# Reshaping an antibody interface against a DUF1737 protein

Our target was a DUF1737 domain-containing protein from Kiloniella, possibly a single domain of it, with this sequence: MLDVNRITNSEKGSEFQMKKYELVLEHSREDLNDKVTSLLNEGWDVCGSLIINRDDEGFPYFYQPMIKRD

Our starting binder was this antibody Fv: VH: DVKLVESGGGLVKLGGSLKLSCAASGFTISNRSLSWVRQTPEKRLELVATIGKYGILTYHPDTMKGRFTISRDNAKNTLYLQMSSLKSEDTALYYCARRSYTGGEITVYWGQGTTLTVSS VL: DVVMTQTPLSLPVSLGDPASISCRSSQSLLDTDGDNWLHWYLQKPGQSPKLLIYKASNRASGVPDKFSGSGSGTDFTLKISRVEAEDQGVYFCSQDLDWPFTFGGGTKLEIK

Here is the predicted structure of the unmutated complex.
Amino acid sequence: MLDVNRITNSEKGSEFQMKKYELVLEHSREDLNDKVTSLLNEGWDVCGSLIINRDDEGFPYFYQPMIKRD
Amino acid sequence: DVKLVESGGGLVKLGGSLKLSCAASGFTISNRSLSWVRQTPEKRLELVATIGKYGILTYHPDTMKGRFTISRDNAKNTLYLQMSSLKSEDTALYYCARRSYTGGEITVYWGQGTTLTVSS
Amino acid sequence: DVVMTQTPLSLPVSLGDPASISCRSSQSLLDTDGDNWLHWYLQKPGQSPKLLIYKASNRASGVPDKFSGSGSGTDFTLKISRVEAEDQGVYFCSQDLDWPFTFGGGTKLEIK
Repeated sequence: MLDVNRITNSEKGSEFQMKKYELVLEHSREDLNDKVTSLLNEGWDVCGSLIINRDDEGFPYFYQPMIKRD
Repeated sequence: DVKLVESGGGLVKLGGSLKLSCAASGFTISNRSLSWVRQTPEKRLELVATIGKYGILTYHPDTMKGRFTISRDNAKNTLYLQMSSLKSEDTALYYCARRSYTGGEITVYWGQGTTLTVSS
Repeated sequence: DVVMTQTPLSLPVSLGDPASISCRSSQSLLDTDGDNWLHWYLQKPGQSPKLLIYKASNRASGVPDKFSGSGSGTDFTLKISRVEAEDQGVYFCSQDLDWPFTFGGGTKLEIK
């Protein structure tokens, strides 16, 4: 179990880290997978569920929210 | 009613260029998703290009990458396909198509098609 | 790209008999809302394709109830309860869950 001092210092450092948000948009699962994988390898994490939306002509939009804590 | 009429097909030599047109009537093409679909001599159907609802995003399969460009002229209510670096496998009947998905119902409109023949 | 595989490629059928066409996709066509983005078209000789069934099982406007679609995920079936001469042509399945939209290779239905 982490001691109180290590936990406190870790929480303090995390509180000052910049967070970045990216809403990834692609039009196929293959392209989305490629982009999300690239961001994961750059230190991003997924934050939220995949969203599939269509315009009123049926064209597909795949959204994946991503966040980076450094 | 809704009508799509393709034109501009013809005989073109390898490596040549051609611009296809699709005149729309019965609806306004502005802010609509529209597509070009081709049918090969073997009767296979392939998507060639799609222009997105707002007209600022265009989509082309990898096989047409860099060779074909979809565009529209809203004032003329006309969709275009500019084709370049033509290959023999581009020989096909080219359709323009519109799909509507409103109220959970799908409606699809196809033109009659225009033929491109690429000769060696 | 999502690969669509139709069987059979050729379907000779006796007048009045039922017909069945299979379509398989290389990836699931079921979206997060529970819809299957699989559609069926008929192209009669000399005509452009016409939509028969959308989202696996819904008949398009004006399509007779002898046409029915079923299936989910990667396996789909189009059935024709009684084949008539005007049903001849090439049947295509297609998907539009992913761009680029892709089509099956077609099934030519003929009266034998």

The site had two neighboring parts. One ran from His27 and Ser28 in a loop into a helix bearing Arg29, Glu30 and Asp31. In the other, strands carrying Ile52, Arg54 and the stretch from Gly58 to Phe62 flanked an acidic turn, Asp56 and Glu57.

Binder residues are labeled VH or VL throughout, and unlabeled residues are the target's. Numbering is sequential along each chain. Every structure and binding effect here came from a computer model, and none was measured.

## 1. VH R99Q

We began in CDR-H3 with VH R99Q, which left predicted affinity about the same. The arginine had hydrogen-bonded to the backbone of Glu57 and Gly58, but it also sat near the positively charged Arg54. Glutamine only grazed Glu57, and VH Tyr59 lost its contacts with His27 and Phe59. Relief from charge repulsion may have offset those losses. The starting design stayed in place.

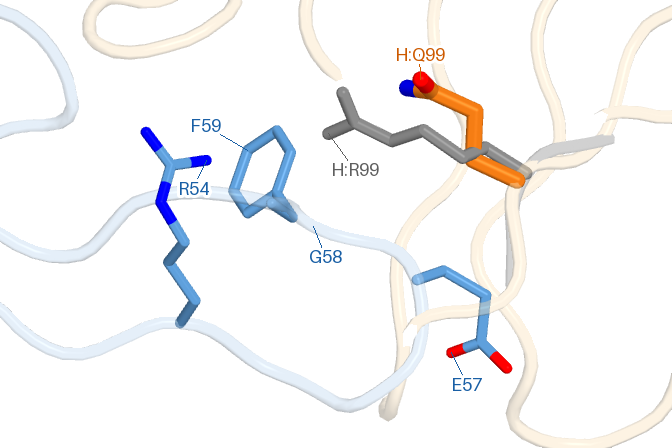
VH R99Q beside Arg54, Glu57, Gly58 and Phe59, with the old side chain in gray, the new one in orange and target residues in blue. Here and below, any dashes link polar atoms that lie close in one sampled model; only those that persist from model to model count as bonds in the text.

## 2. VH S30D

The swap VH S30D, in CDR-H1, was computed to be neutral. Neither serine nor aspartate made a lasting contact with the target, so the new charge apparently had no partner. Elsewhere, VH Ser33 gained a backbone hydrogen bond to Glu57, while VL contacts with Ile52 and Phe62 slipped away. The swap was not kept.

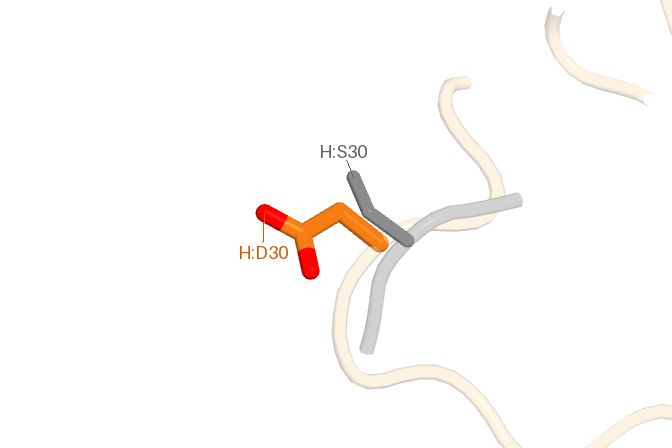
VH S30D, with no target residue near enough to be drawn.

## 3. VH L57W/VH R99K/VL T32H

Next came VH L57W/VH R99K/VL T32H, and predicted affinity increased. In CDR-H2, VH Leu57 had made no steady contact, whereas tryptophan lay against His27 and Phe59 and hydrogen-bonded to His27. VH Lys99 kept the hydrogen bond to the Gly58 backbone and lost the one to Glu57, but it reached Phe59 and no longer sat close to Arg54.

In CDR-L1, VL His32 replaced threonine's packing against Ile52 with a hydrogen bond to that residue's backbone. VH Ser33 also gained hydrogen bonds to Glu57 and contact with Phe59. Fuller coverage of the Phe59 ring was a plausible benefit, though no single swap could take the credit. All three went forward in the best design so far.

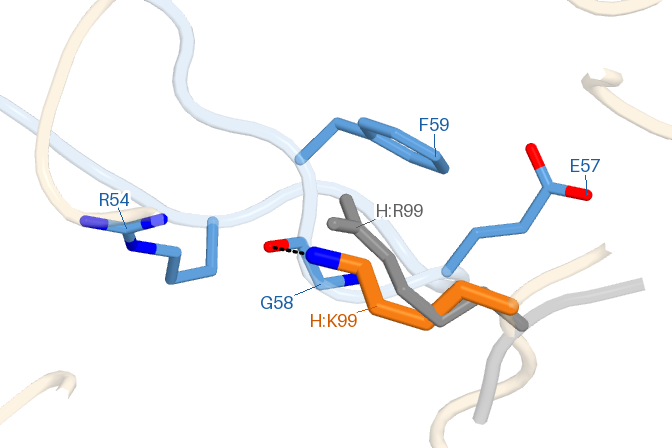
VH R99K with target residues Arg54, Glu57, Gly58 and Phe59.

## 4. VL L97W

In CDR-L3, VL L97W made no appreciable difference to predicted binding. In the best design so far, the leucine hydrogen-bonded to Arg54 through its backbone. Tryptophan preserved that bond and leaned against Ile52 as well. The extra contact apparently added little in this setting, and leucine stayed.

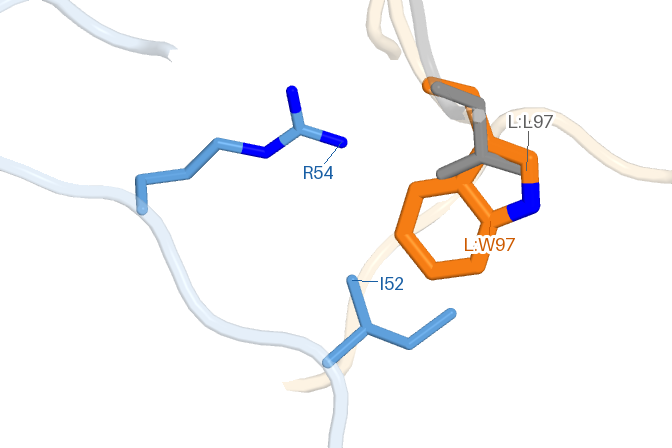
VL L97W next to target residues Ile52 and Arg54.

## 5. VH W57I

The swap VH W57I was predicted to diminish binding. Isoleucine still touched His27 and Phe59, and added Tyr61, but its side chain could not supply tryptophan's hydrogen bond to His27. The pose shifted, too. VH Arg32 and VH Arg98 formed salt bridges with Glu57, while VH Ser33 lost a hydrogen bond to Glu57 and VH Lys99 lost its bond to the Gly58 backbone. The cost may have come from that wider rearrangement. Tryptophan was retained.

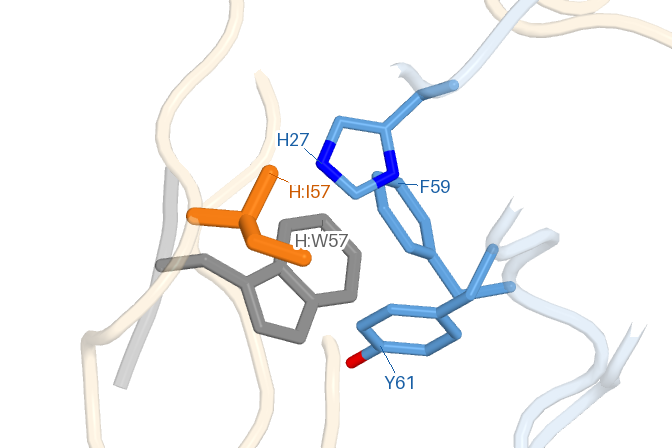
VH W57I with target residues His27, Phe59 and Tyr61, the old binder laid onto the new pose.

## 6. VH T50E

Also in CDR-H2, VH T50E was computed to be unfavorable. Threonine had only brushed Phe59, and glutamate made fuller contact with it. But a carboxylate is costly to remove from water, and a nonpolar ring offers little in return, which may explain the result. The pose also moved, breaking hydrogen bonds from VH Trp57 to His27 and from VH Ser33 to Glu57. The design was set aside.

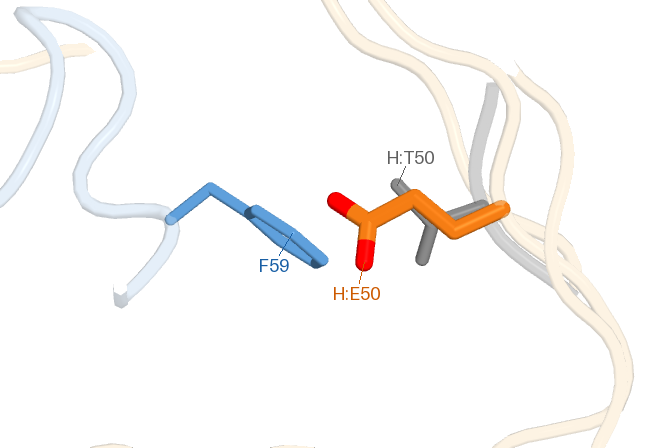
VH T50E beside target Phe59, the old binder laid onto the new pose.

## 7. VH K99P

With VH K99P, predicted affinity decreased. Lysine had rested against Gly58 and Phe59 while hydrogen-bonding to the Gly58 backbone. Proline, which has no hydrogen bond donor and restricts a loop's shape, kept only the Phe59 contact. The bonds from VH Trp57 to His27 and from VL Leu97 to Arg54 also disappeared, and a new salt bridge between VL Asp96 and Arg54 apparently did not compensate. Lysine stayed.

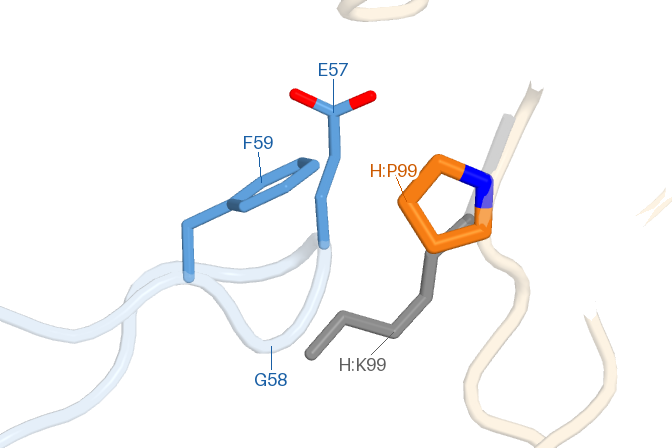
VH K99P with target residues Glu57, Gly58 and Phe59.

## 8. VH R32L/VH K53R/VH S100T

The combination VH R32L/VH K53R/VH S100T was expected to hurt binding. VH Arg53 kept lysine's salt bridge with Asp56 and added one with Glu57. VH Leu32, like the arginine before it, only skimmed Glu57, and VH Thr100 lost serine's faint contact with that residue.

These contacts did not explain the decline. Removing a positive charge near the acidic turn might have mattered, but the swaps were not tested separately. None was kept.

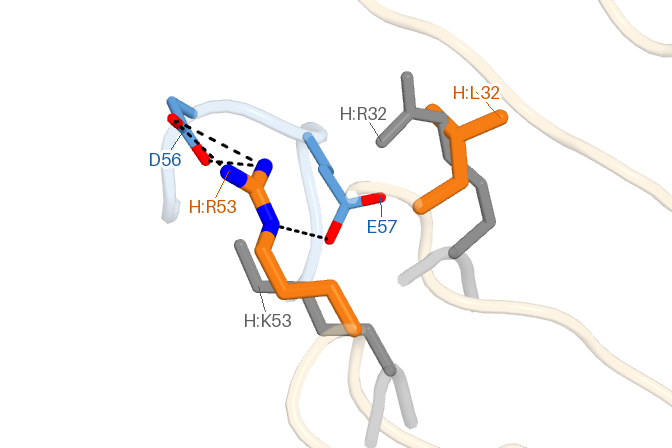
VH K53R and VH R32L near target residues Asp56 and Glu57.

## 9. VH W57Q

Predicted affinity held roughly steady with VH W57Q. Glutamine gave up tryptophan's contacts with His27 and Phe59 and found no stable replacement. The pose shifted, and VH Lys53 lost its salt bridge with Asp56, while VH Arg32 gained one with Glu57 and VH Ser33 hydrogen-bonded to Asp55.

Notice the contrast with isoleucine, which touched the target and yet fared worse. The outcome at this position seemed to depend on how the whole interface resettled. The best design so far kept its tryptophan.

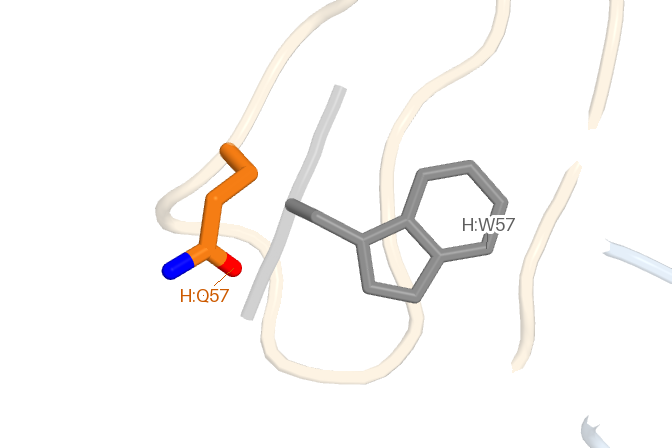
VH W57Q, the old binder laid onto the new pose, with no target residue near enough to be drawn.

## 10. VL W99L

Back in CDR-L3, VL W99L was predicted to boost binding. Tryptophan had hydrogen-bonded to the His27 backbone and touched Ser28, Phe59, Pro60 and Phe62. The smaller leucine nestled against His27, Ser28 and Pro60.

Around it, VH Trp57 moved its hydrogen bond from His27 to Tyr61, and the framework residue VH Lys65 formed a salt bridge with Asp31. There were costs, since VH Asp62 also approached Asp31 and VL Asp98 lost its salt bridge with Arg29. Perhaps the smaller side chain let the surfaces settle together more comfortably overall. This became the best design so far.

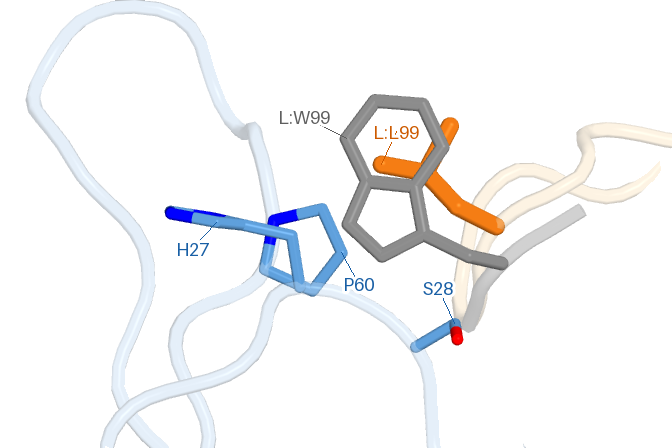
VL W99L with target residues His27, Ser28 and Pro60, the old binder laid onto the new pose.

## 11. VH K99I/VH Y101H/VL Q27A

The design carrying VH K99I/VH Y101H/VL Q27A was expected to reduce affinity sharply. VH Ile99 lost lysine's hold on Gly58 and Phe59 and merely grazed Glu57. VL Ala27 could not make glutamine's hydrogen bond to Arg29. VH His101 lay against Glu57 and Gly58 much as tyrosine had. The lost bond to Gly58 echoed the proline result, making VH K99I a reasonable suspect, though an unproven one. All three swaps were dropped.

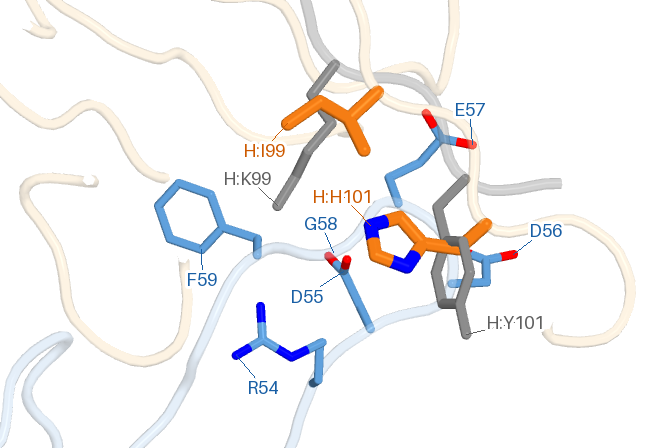
VH Y101H and VH K99I along the target stretch from Arg54 to Phe59.

## 12. VH S35K

A single swap in CDR-H1, VH S35K, was computed to be strongly unfavorable. Serine had sat at the very edge of Phe59, and lysine made no lasting target contact. Hydrogen bonds from VH Ser33 to Glu57 and from VH Trp57 to Tyr61 were lost, although VH Arg32 gained a salt bridge with Glu57. One reading was that a long, charged side chain did not fit here and disturbed its neighbors. Serine remained.

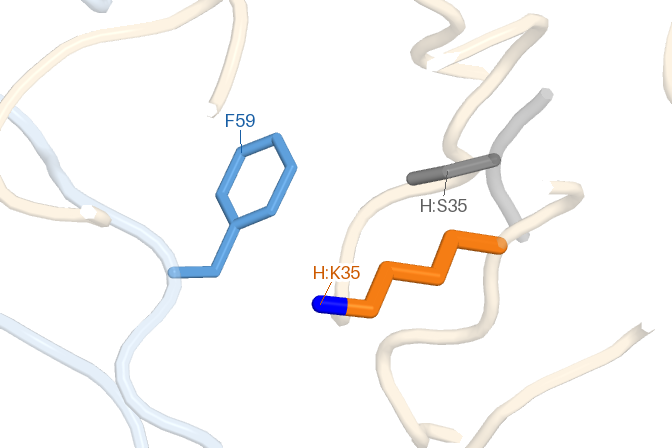
VH S35K near target Phe59.

## 13. VH T50W/VH Y59I/VL L99F

Predicted affinity decreased steeply with VH T50W/VH Y59I/VL L99F. Each new residue nevertheless touched the target. VH Trp50 met Phe59, as threonine had, and VH Ile59 contacted His27 where tyrosine had contacted Ser28. VL Phe99 traded Ser28 for Phe59 and made a backbone-to-backbone hydrogen bond with His27.

Meanwhile, VH Trp57 lost both Phe59 and its bond to Tyr61. The added rings may have crowded the space around Phe59, though the blame could not be divided. The design was not carried forward.

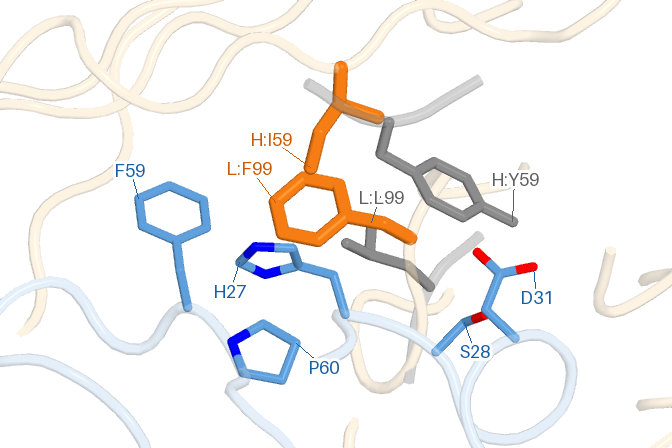
VL L99F and VH Y59I with target residues His27, Ser28, Asp31, Phe59 and Pro60.

## 14. VL Q27I

In CDR-L1, VL Q27I left computed binding essentially unchanged. Glutamine's hydrogen bond to Arg29 gave way to a glancing contact. That bond therefore seemed dispensable, suggesting that its loss alone had not caused the large drop in design 11. Glutamine stayed.

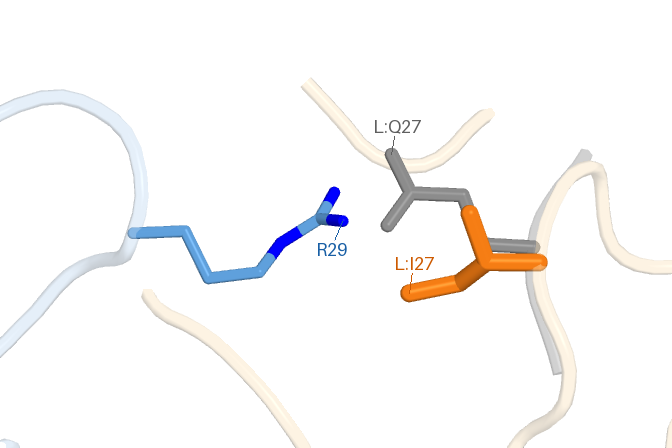
VL Q27I beside target Arg29.

## 15. VL L97W

The swap VL L97W came up again, and this time it was expected to enhance affinity. Tryptophan kept leucine's backbone hydrogen bond to Arg54 and spread across Arg29, Ile52, Arg54 and Phe62. A broad indole ring suits such a patch, because it can cover nonpolar groups and lie against arginine side chains. VH Tyr101 also gained contact with Asp56.

Why had the same swap been neutral in design 4? The backgrounds differed only by VL W99L, so that change probably positioned the loop to let the ring reach beyond Ile52. This became the best design so far.

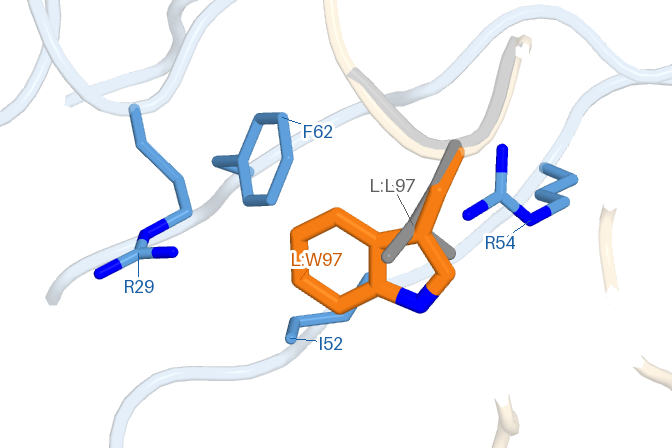
VL L97W among target residues Arg29, Ile52, Arg54 and Phe62.

## 16. VH T50V/VH K53N/VL L99T

Together, VH T50V/VH K53N/VL L99T were predicted to diminish binding greatly. VH Val50 preserved the contact with Phe59. VH Asn53 exchanged the salt bridge with Asp56 for a hydrogen bond to Tyr61. VL Thr99 bonded to the His27 backbone and still touched Ser28, but lacked leucine's packing against His27 and Pro60. Losing both a charge pair and nonpolar coverage was a plausible cause, although neither was isolated. These swaps were discarded.

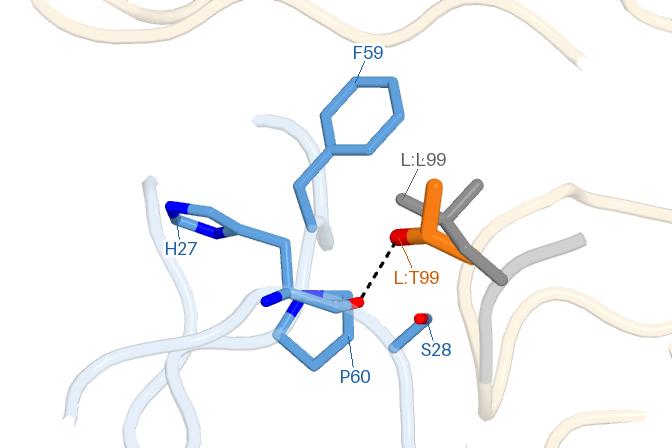
VL L99T with target residues His27, Ser28, Phe59 and Pro60.

## What this target wants from a binder

The overall best was design 15, carrying VH L57W/VH R99K/VL T32H/VL L97W/VL W99L. Its predicted binding was far better than the starting design's, and its interface was modelled with moderate confidence.

Here is its sequence: VH: DVKLVESGGGLVKLGGSLKLSCAASGFTISNRSLSWVRQTPEKRLELVATIGKYGIWTYHPDTMKGRFTISRDNAKNTLYLQMSSLKSEDTALYYCARKSYTGGEITVYWGQGTTLTVSS VL: DVVMTQTPLSLPVSLGDPASISCRSSQSLLDHDGDNWLHWYLQKPGQSPKLLIYKASNRASGVPDKFSGSGSGTDFTLKISRVEAEDQGVYFCSQDWDLPFTFGGGTKLEIK

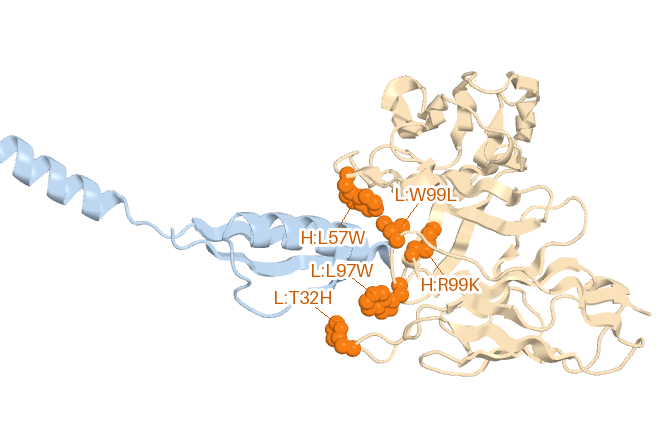
The whole final complex, with the target in pale blue, the binder in pale orange and side chains that differ from the start as orange spheres.

Around the acidic turn, the predictions favored positive charge and hydrogen bond donors: VH Lys53 for Asp56, VH Ser33 for Glu57 and VH Lys99 for the Gly58 backbone, with VH Tyr101 lying alongside. Around Phe59, they favored compact, uncharged residues at VH positions 35 and 50. VH Trp57 and VL Phe101 supplied aromatic contact there, although glutamine did about as well at VH position 57 in a shifted pose.

In CDR-L3, the predictions favored a medium-sized nonpolar residue, VL Leu99, against His27, Ser28 and Pro60, together with a broad aromatic one, VL Trp97, across Arg29, Ile52, Arg54 and Phe62. That tryptophan was computed to help only once the leucine was present.

They disfavored lysine at VH position 35, glutamate at VH position 50, isoleucine at VH position 57 and proline at VH position 99. Less certainly, because the evidence came from combined swaps, they argued against crowding Phe59 with more rings or giving up nonpolar coverage of Pro60.